The surface this nanobody covers is a mostly helical patch of 2-oxo-4-hydroxy-4-carboxy-5-ureidoimidazoline decarboxylase from Portuninae, where nonpolar side chains mix with charged ones. Every structure and outcome here is computed, not measured.

The target: MSHVNSLSDEDFITTFGNLVENCPLVAASVVSCRPFNSLMHLHAEICSFIDELPLKGREGILRGFSMLGLPSLQQTEESRRESKVAGVPELVKSHGTEFNNLNKSYSLKFGFPFVICTWLNKEEDILHGLRSRLHNSPEEELHTGIEEVKKIALLRLKNLVSDDMDSKM

The starting nanobody: QVQLAETGGGLVQPGGARTLSCAASESLSSNTVLGWYRQAPGKPRELVAEINVFGIALYGDSLKGRFTISRDNAANTVNLQMNNLAPEDTALYYCNAIVVRRRYREQYWGQGTQVTVSS

Predicted structure:
């Protein structure tokens, strides 16, 4: 943490600007909260900022994500890497028709892409989550999606701030 | 004004187990980080474990695998299960809470509970 706390404001925002996908405003909003006591403290400041956004702001965060399984030149390196590790390419190969249909139905119903943290999820867990969450109300799914954004931010933060040997616990 | 109360300390034989518990005096916000720190005589205070509202835990470098942190949001408690204790685990164990709010960021400490592992 001492290294993070000693970064210039500019270097902090550059380093942490994609903790929330395509939303460097989040890093900019918490840089002045330094010094942070721990990695979890930094993450809690990020979560507090997100929770204080109005409804349209939280929807805007979700709209900053790319649709799973639909690679583009605009996809961030973090998003590409996470999708690969989670087995999204294999899911598209083995269940592509159902996966694509569910993604389209999800986006049509909610107005934002399906977001899931892939830290502990495998390809089968992703498809199951998409099937089940499609039945949520818009309010429930906004909340659920934002909770997944918070988990993704923690995963990315661990990857950036670690890495003495055991930080990936 | 959150008060943290630790319980579960005491004397333990090497190889033994112990569960520390910490109760918060009031319900905490969803942006609260709960944790355990320890301080052995003549050593700096070190992080043992911390856990967020999602139940995601981080551990100190040498402690994972023997220690498990868990959180009960309904009871406002955080627990530390310690297994296979050794003399080097002898320390004063502190409960910690970091409460993040819009206008306030506050950190709370318990008074500590002593764990002593006989050699």
């Amino acid at each position: 943490m001492s290294h993070v706390n000693s970064l210039s404001d500019e270097d902090f925002i550059t380093t942490f600007g994609n903790l929330v996908e395509n939303c460097p405003l989040v890093a900019a909003s918490v840089v002045s909260c330094r010094p942070f006591n721990s990695l979890m403290h930094l993450h809690a400041e990020i979560c507090s900022f997100i929770d204080e956004l109005p409804l349209k702001g939280r929807e805007g965060i979700l709209r900053g994500f790319s649709m799973l399984g639909l690679p583009s030149l605009q996809q961030t390196e973090e998003s590409r890497r996470e999708s690969k590790v989670a087995g999204v390419p294999e899911l598209v190969k083995s269940h592509g028709t159902e996966f694509n249909n569910l993604n389209k139905s999800y986006s049509l119903k909610f107005g934002f892409p399906f977001v899931i943290c892939t830290w502990l999820n495998k390809e089968e867990d992703i498809l199951h989550g998409l099937r089940s969450r499609l039945h949520n109300s818009p309010e429930e799914e906004l909340h659920t999606g934002i909770e997944e954004v918070k988990k993704i931010a923690l995963l990315r933060l661990k990857n950036l701030v670690s890495d003495d040997m055991d930080s990936k616990m | 004004q959150v008060q943290l109360a630790e319980t579960g300390g005491g004397l333990v034989q090497p190889g033994g187990a112990r569960t520390l518990s910490c109760a918060a005096s009031e319900s905490l916000s969803s942006n609260t980080v709960l944790g355990w720190y320890r301080q052995a005589p003549g050593k700096p205070r070190e992080l043992v474990a911390e856990i967020n509202v999602f139940g995601i835990a981080l551990y100190g470098d040498s402690l994972k695998g023997r220690f498990t942190i868990s959180r009960d949001n309904a009871a406002n408690t955080v627990n530390l299960q310690m297994n296979n204790l050794a003399p080097e685990d002898t320390a004063l164990y502190y409960c910690n809470a970091i409460v993040v709010r819009r206008r306030y960021r506050e950190q709370y400490w318990g008074q500590g509970t002593q764990v002593t592992v006989s050699s």

Numbering is sequential along each chain, with no antibody scheme. Each candidate is built on, and compared with, the best design so far: the incumbent.

## Candidate 1: G55N

Swapping in G55N is predicted to make a stronger binder, and it is carried forward. Neither residue at this CDR2 position touches the target steadily, and the binder's Asn31 loses contact with target Ser48, so the contacts don't explain the gain.

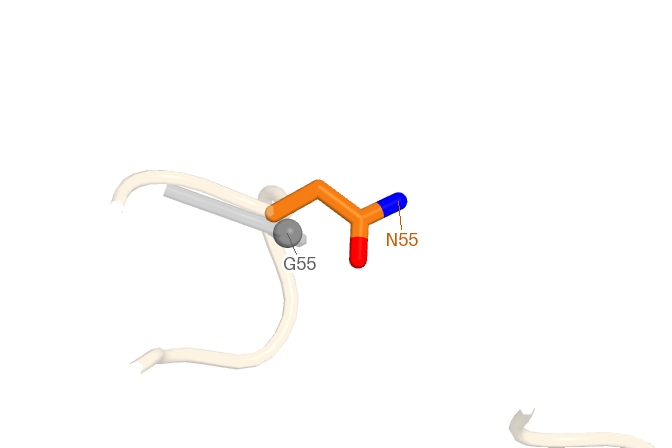
G55N, with no target residue close enough to draw; close-ups show old side chains gray, new ones orange and target residues blue. The close-ups each come from a single predicted structure, whose polar contacts are dashed; some don't hold up in repeat predictions, and the text doesn't count them.

## Candidate 2: I56R

Once I56R is made, the predicted grip is far looser, so the incumbent stays. In CDR2, Ile56 rests against the target's Met40, Trp119 and Leu154. Arginine yields no reliable pose, probably because this greasy patch accommodates a charge poorly.

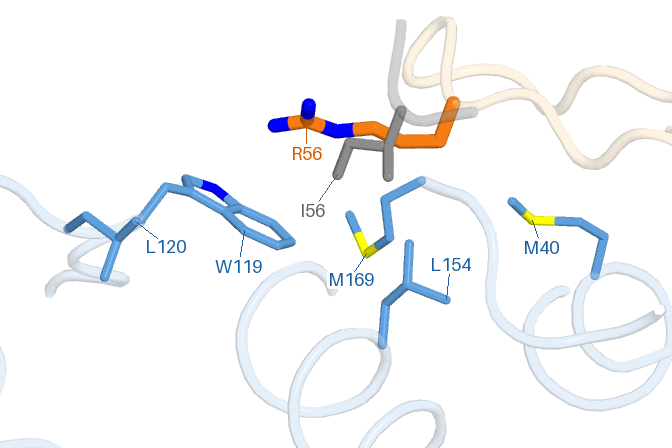
I56R beside target Met40, Trp119, Leu120, Leu154 and Met169.

## Candidate 3: R103N

Our model suggests that R103N hardly affects recognition, and it is not adopted. Arg103 in CDR3 only grazes target Glu52, and asparagine makes no lasting contact. Those opposite charges apparently contribute little.

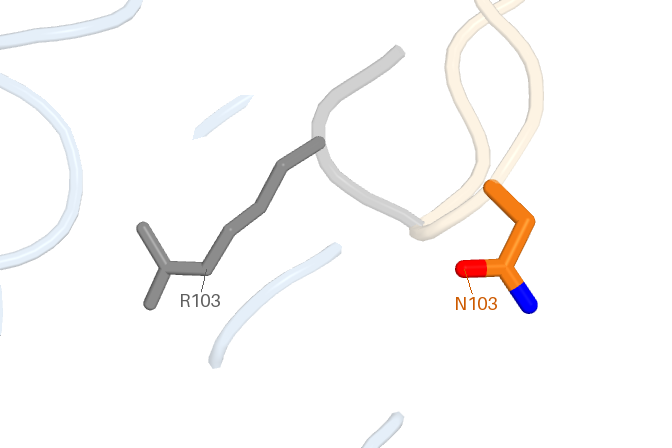
R103N, with the old binder laid onto the new pose and no target residue close enough to draw.

## Candidate 4: F54W+R102G

With F54W+R102G in place, the modelled target is engaged better, and both mutations join the incumbent. In CDR2, Phe54 lies against target Glu147, Lys150 and Lys151; tryptophan keeps the lysines and trades packing on Glu147 for His43. In CDR3, Arg102 touches target Glu52 and hydrogen-bonds to it through the backbone, whereas glycine's backbone bonds to Ser48. A broader ring or a freer loop could help, but we cannot separate the two.

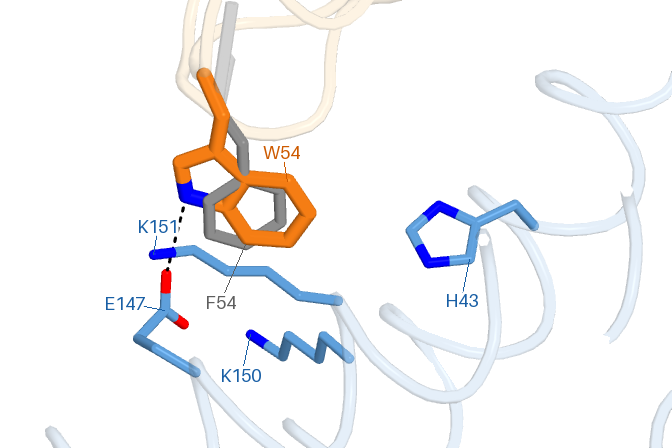
F54W beside target His43, Glu147, Lys150 and Lys151.

## Candidate 5: V100Y

The V100Y variant is predicted to bind worse, and we drop it. Val100 in CDR3 sits on target Ala44 and Glu45. Tyrosine also reaches His41, but the pose shifts: the binder loses Glu50's hydrogen bond to the Met40 backbone, Ile98's contact with Asn37 and Arg105's packing on Glu45. The ring seems too bulky here.

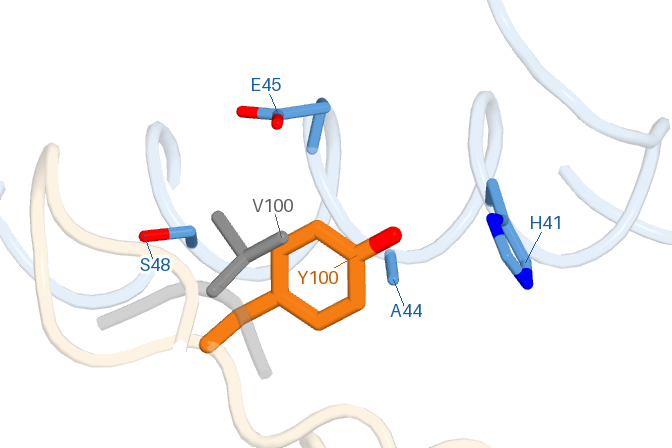
V100Y beside target His41, Ala44, Glu45 and Ser48.

## Candidate 6: N31L

After N31L, the computed affinity is higher, giving a new incumbent. Asn31 in CDR1 merely brushes target Ala44 and Asp51, leucine has no stable partner, and the binder's Ile98 loses touch with target Asn37. Nothing in these contacts accounts for the improvement.

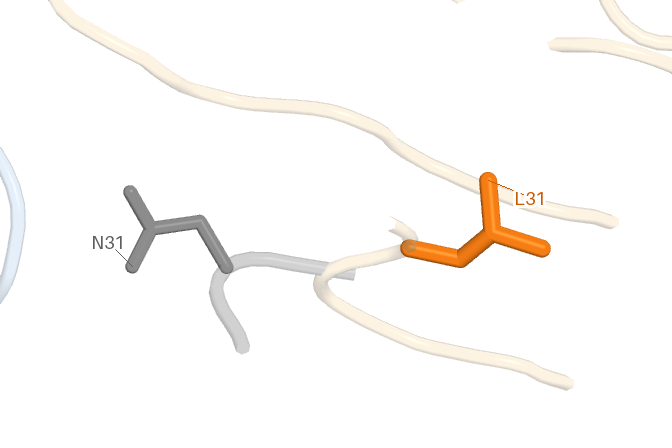
N31L, with the old binder laid onto the new pose and no target residue near enough to show.

## Candidate 7: I98L

Swapping in I98L is expected to leave an about equally good binder, so isoleucine stays. Either isomer at this CDR3 position leans on target His41, which suggests that the exact branching matters little.

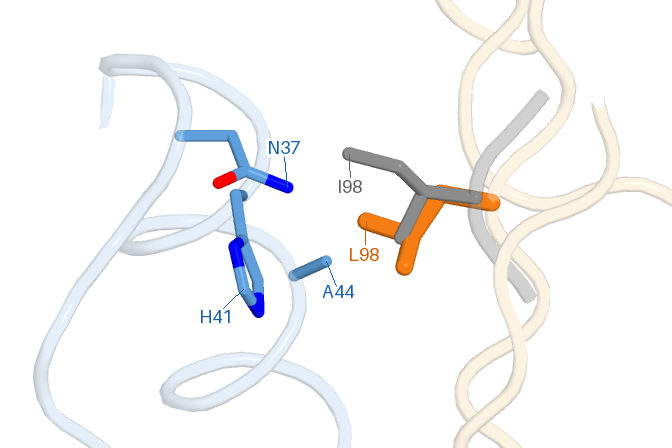
I98L beside target Asn37, His41 and Ala44.

## Candidate 8: N52T

Once N52T is made, the modelled grip is looser, and we keep asparagine. Both residues at this CDR2 position press against target Met40, so the contacts leave the loss unexplained. Threonine's branch near the backbone may fit less comfortably.

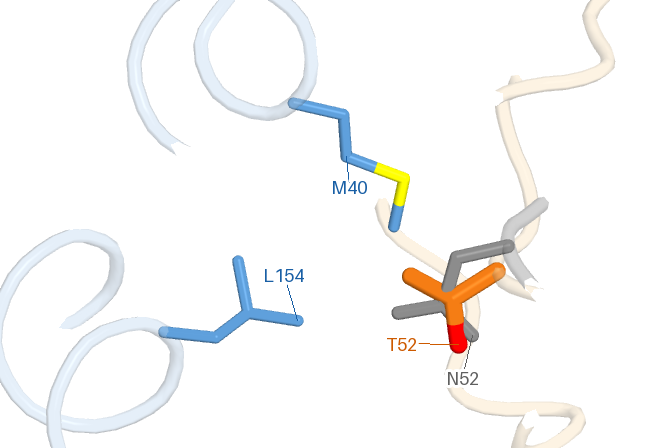
N52T beside target Met40 and Leu154.

## Candidate 9: E50I+I98S

Our model suggests that E50I+I98S severely hinders recognition, and the pair is discarded. Glu50 in CDR2 packs against target Met40 and hydrogen-bonds to its backbone and to Ser38. Isoleucine's side chain cannot make those bonds, and serine offers target His41 less surface than Ile98 does. No dependable pose emerges, and either mutation could be responsible.

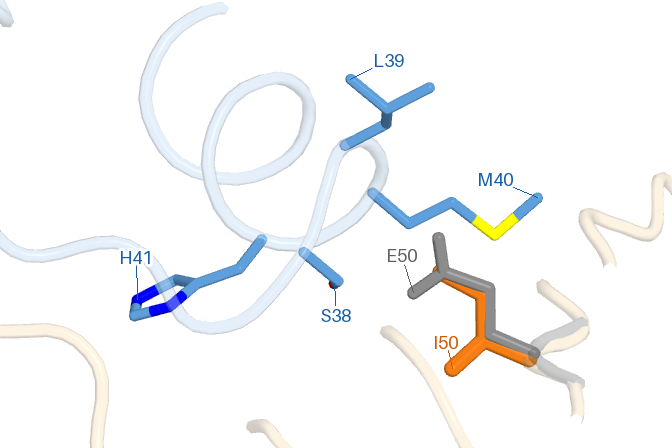
E50I laid onto the earlier design's pose, beside target Ser38, Leu39, Met40 and His41.

## Candidate 10: Q107L

With Q107L in place, the target is predicted to be engaged about as well as before, so the incumbent stands. Gln107 in CDR3 hydrogen-bonds to target Asn37, while leucine simply rests against it. The bond appears replaceable by packing.

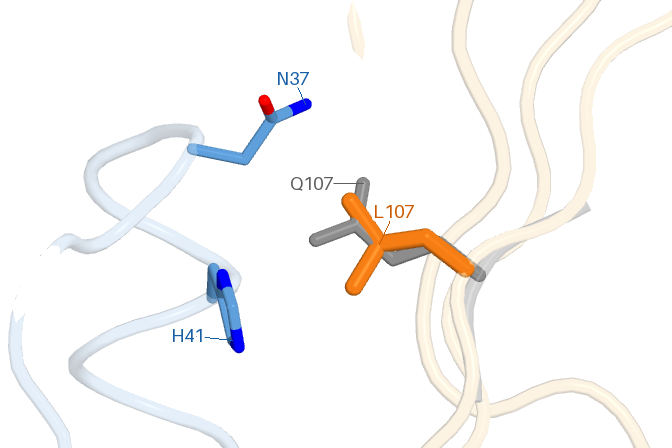
Q107L beside target Asn37 and His41.

## Candidate 11: E50W+L58D

The E50W+L58D variant is predicted to bind far worse, and is set aside. Tryptophan replaces Glu50's bonds to target Ser38 and Met40 with bulk. Aspartate puts a charge where Leu58, also in CDR2, meets target Leu39, Met40 and Lys158. Despite that lysine, the model finds no convincing pose; either change, or both, may be to blame.

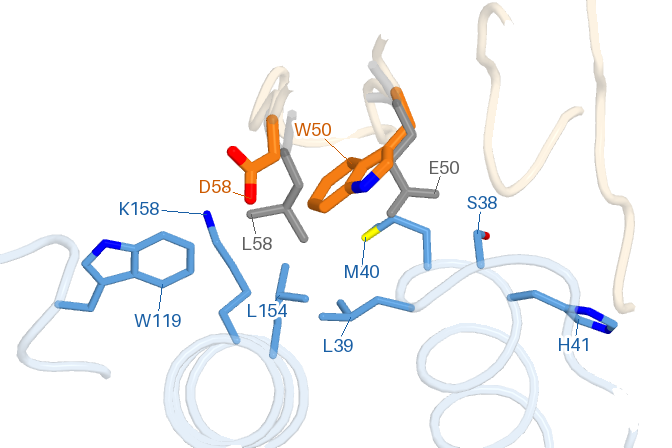
E50W+L58D beside target Ser38, Leu39, Met40, His41, Trp119, Leu154 and Lys158.

## Candidate 12: I56F

After I56F, the predicted affinity is about the same, and isoleucine remains. Phenylalanine keeps target Trp119 and Leu154 while exchanging Met40 for Lys151. Taken with the arginine result, this suggests that nonpolar character matters more here than shape.

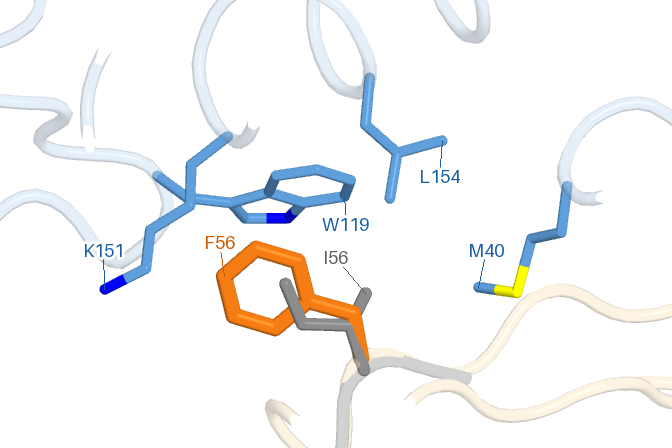
I56F beside target Met40, Trp119, Lys151 and Leu154.

## Candidate 13: I98Y

Swapping in I98Y leaves predicted binding about level, so it is not kept. Tyrosine retains target His41, adds Ala44 and hydrogen-bonds to Glu45. Meanwhile the binder's Val33 gains target His41, but its Val100 loses Ala44. The gains and the loss may offset each other.

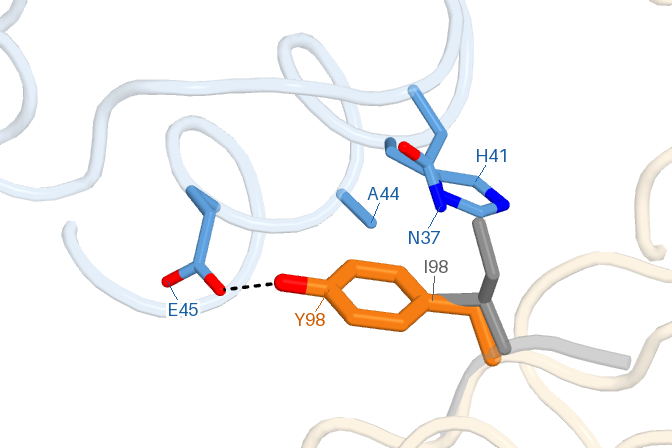
I98Y beside target Asn37, His41, Ala44 and Glu45.

## Candidate 14: I98M+R105K

Once I98M+R105K is made, the computed grip is about as tight, and the incumbent holds. Methionine keeps target His41 and adds Asn37. Lysine preserves the packing and salt bridge that Arg105, in CDR3, makes with target Glu45, so either positive side chain seems to serve.

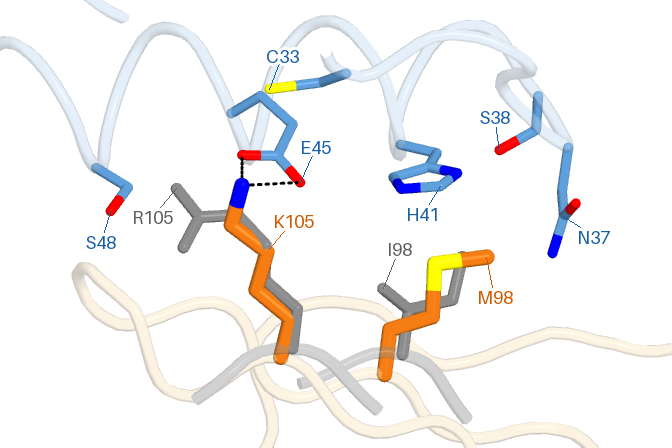
I98M+R105K beside target Cys33, Asn37, Ser38, His41, Glu45 and Ser48.

## Candidate 15: N52F

Our model suggests that N52F greatly hinders recognition, and it is rejected. Where Asn52 fits against target Met40, phenylalanine gives no trustworthy pose. With threonine also worse, we can infer a snug site, sensitive to both size and shape.

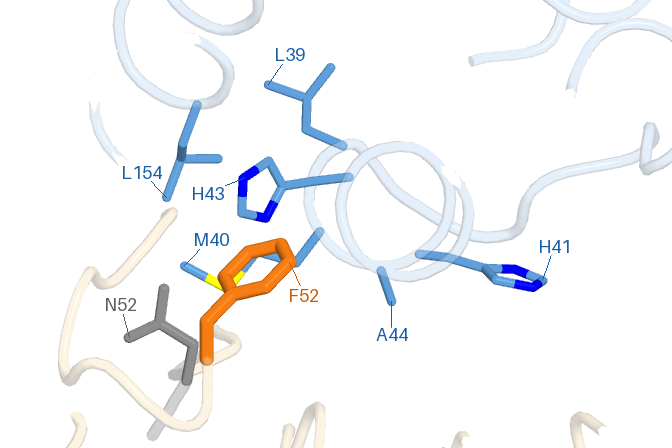
N52F laid onto the earlier design's pose, beside target Leu39, Met40, His41, His43, Ala44 and Leu154.

## What this target wants

The best design is candidate 6, carrying N31L+F54W+G55N+R102G. It is predicted to bind far better than the start, with a confidently modelled interface.

Its sequence: QVQLAETGGGLVQPGGARTLSCAASESLSSLTVLGWYRQAPGKPRELVAEINVWNIALYGDSLKGRFTISRDNAANTVNLQMNNLAPEDTALYYCNAIVVRGRYREQYWGQGTQVTVSS

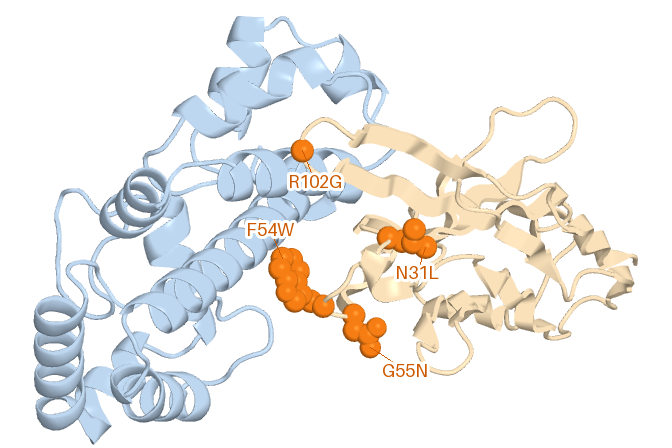
The final complex, with the target pale blue, the binder pale orange and side chains that differ from the start as orange spheres.

The predictions favor a close fit around target Met40, supplied by the binder's Val33, Glu50, Asn52, Ile56 and Leu58. They favor asparagine at 52 and a nonpolar residue at 56. Keeping Glu50's hydrogen bonds and Leu58's packing looks prudent, though neither was changed alone. Trp54, which arrived together with Gly102, covers target His43, Lys150 and Lys151 and, in the final model, hydrogen-bonds to Glu147.

In CDR3, the predictions favor compact valine at 100 and are consistent with a positive charge at 105, facing target Glu45. Position 98 accepts several sizeable side chains against target His41, and 107 takes glutamine or leucine. Leu31 and Asn55 are favored without any steady target contact.

The changes to avoid, on these predictions, are arginine at 56, threonine or phenylalanine at 52, tyrosine at 100, and the pairs E50I+I98S and E50W+L58D.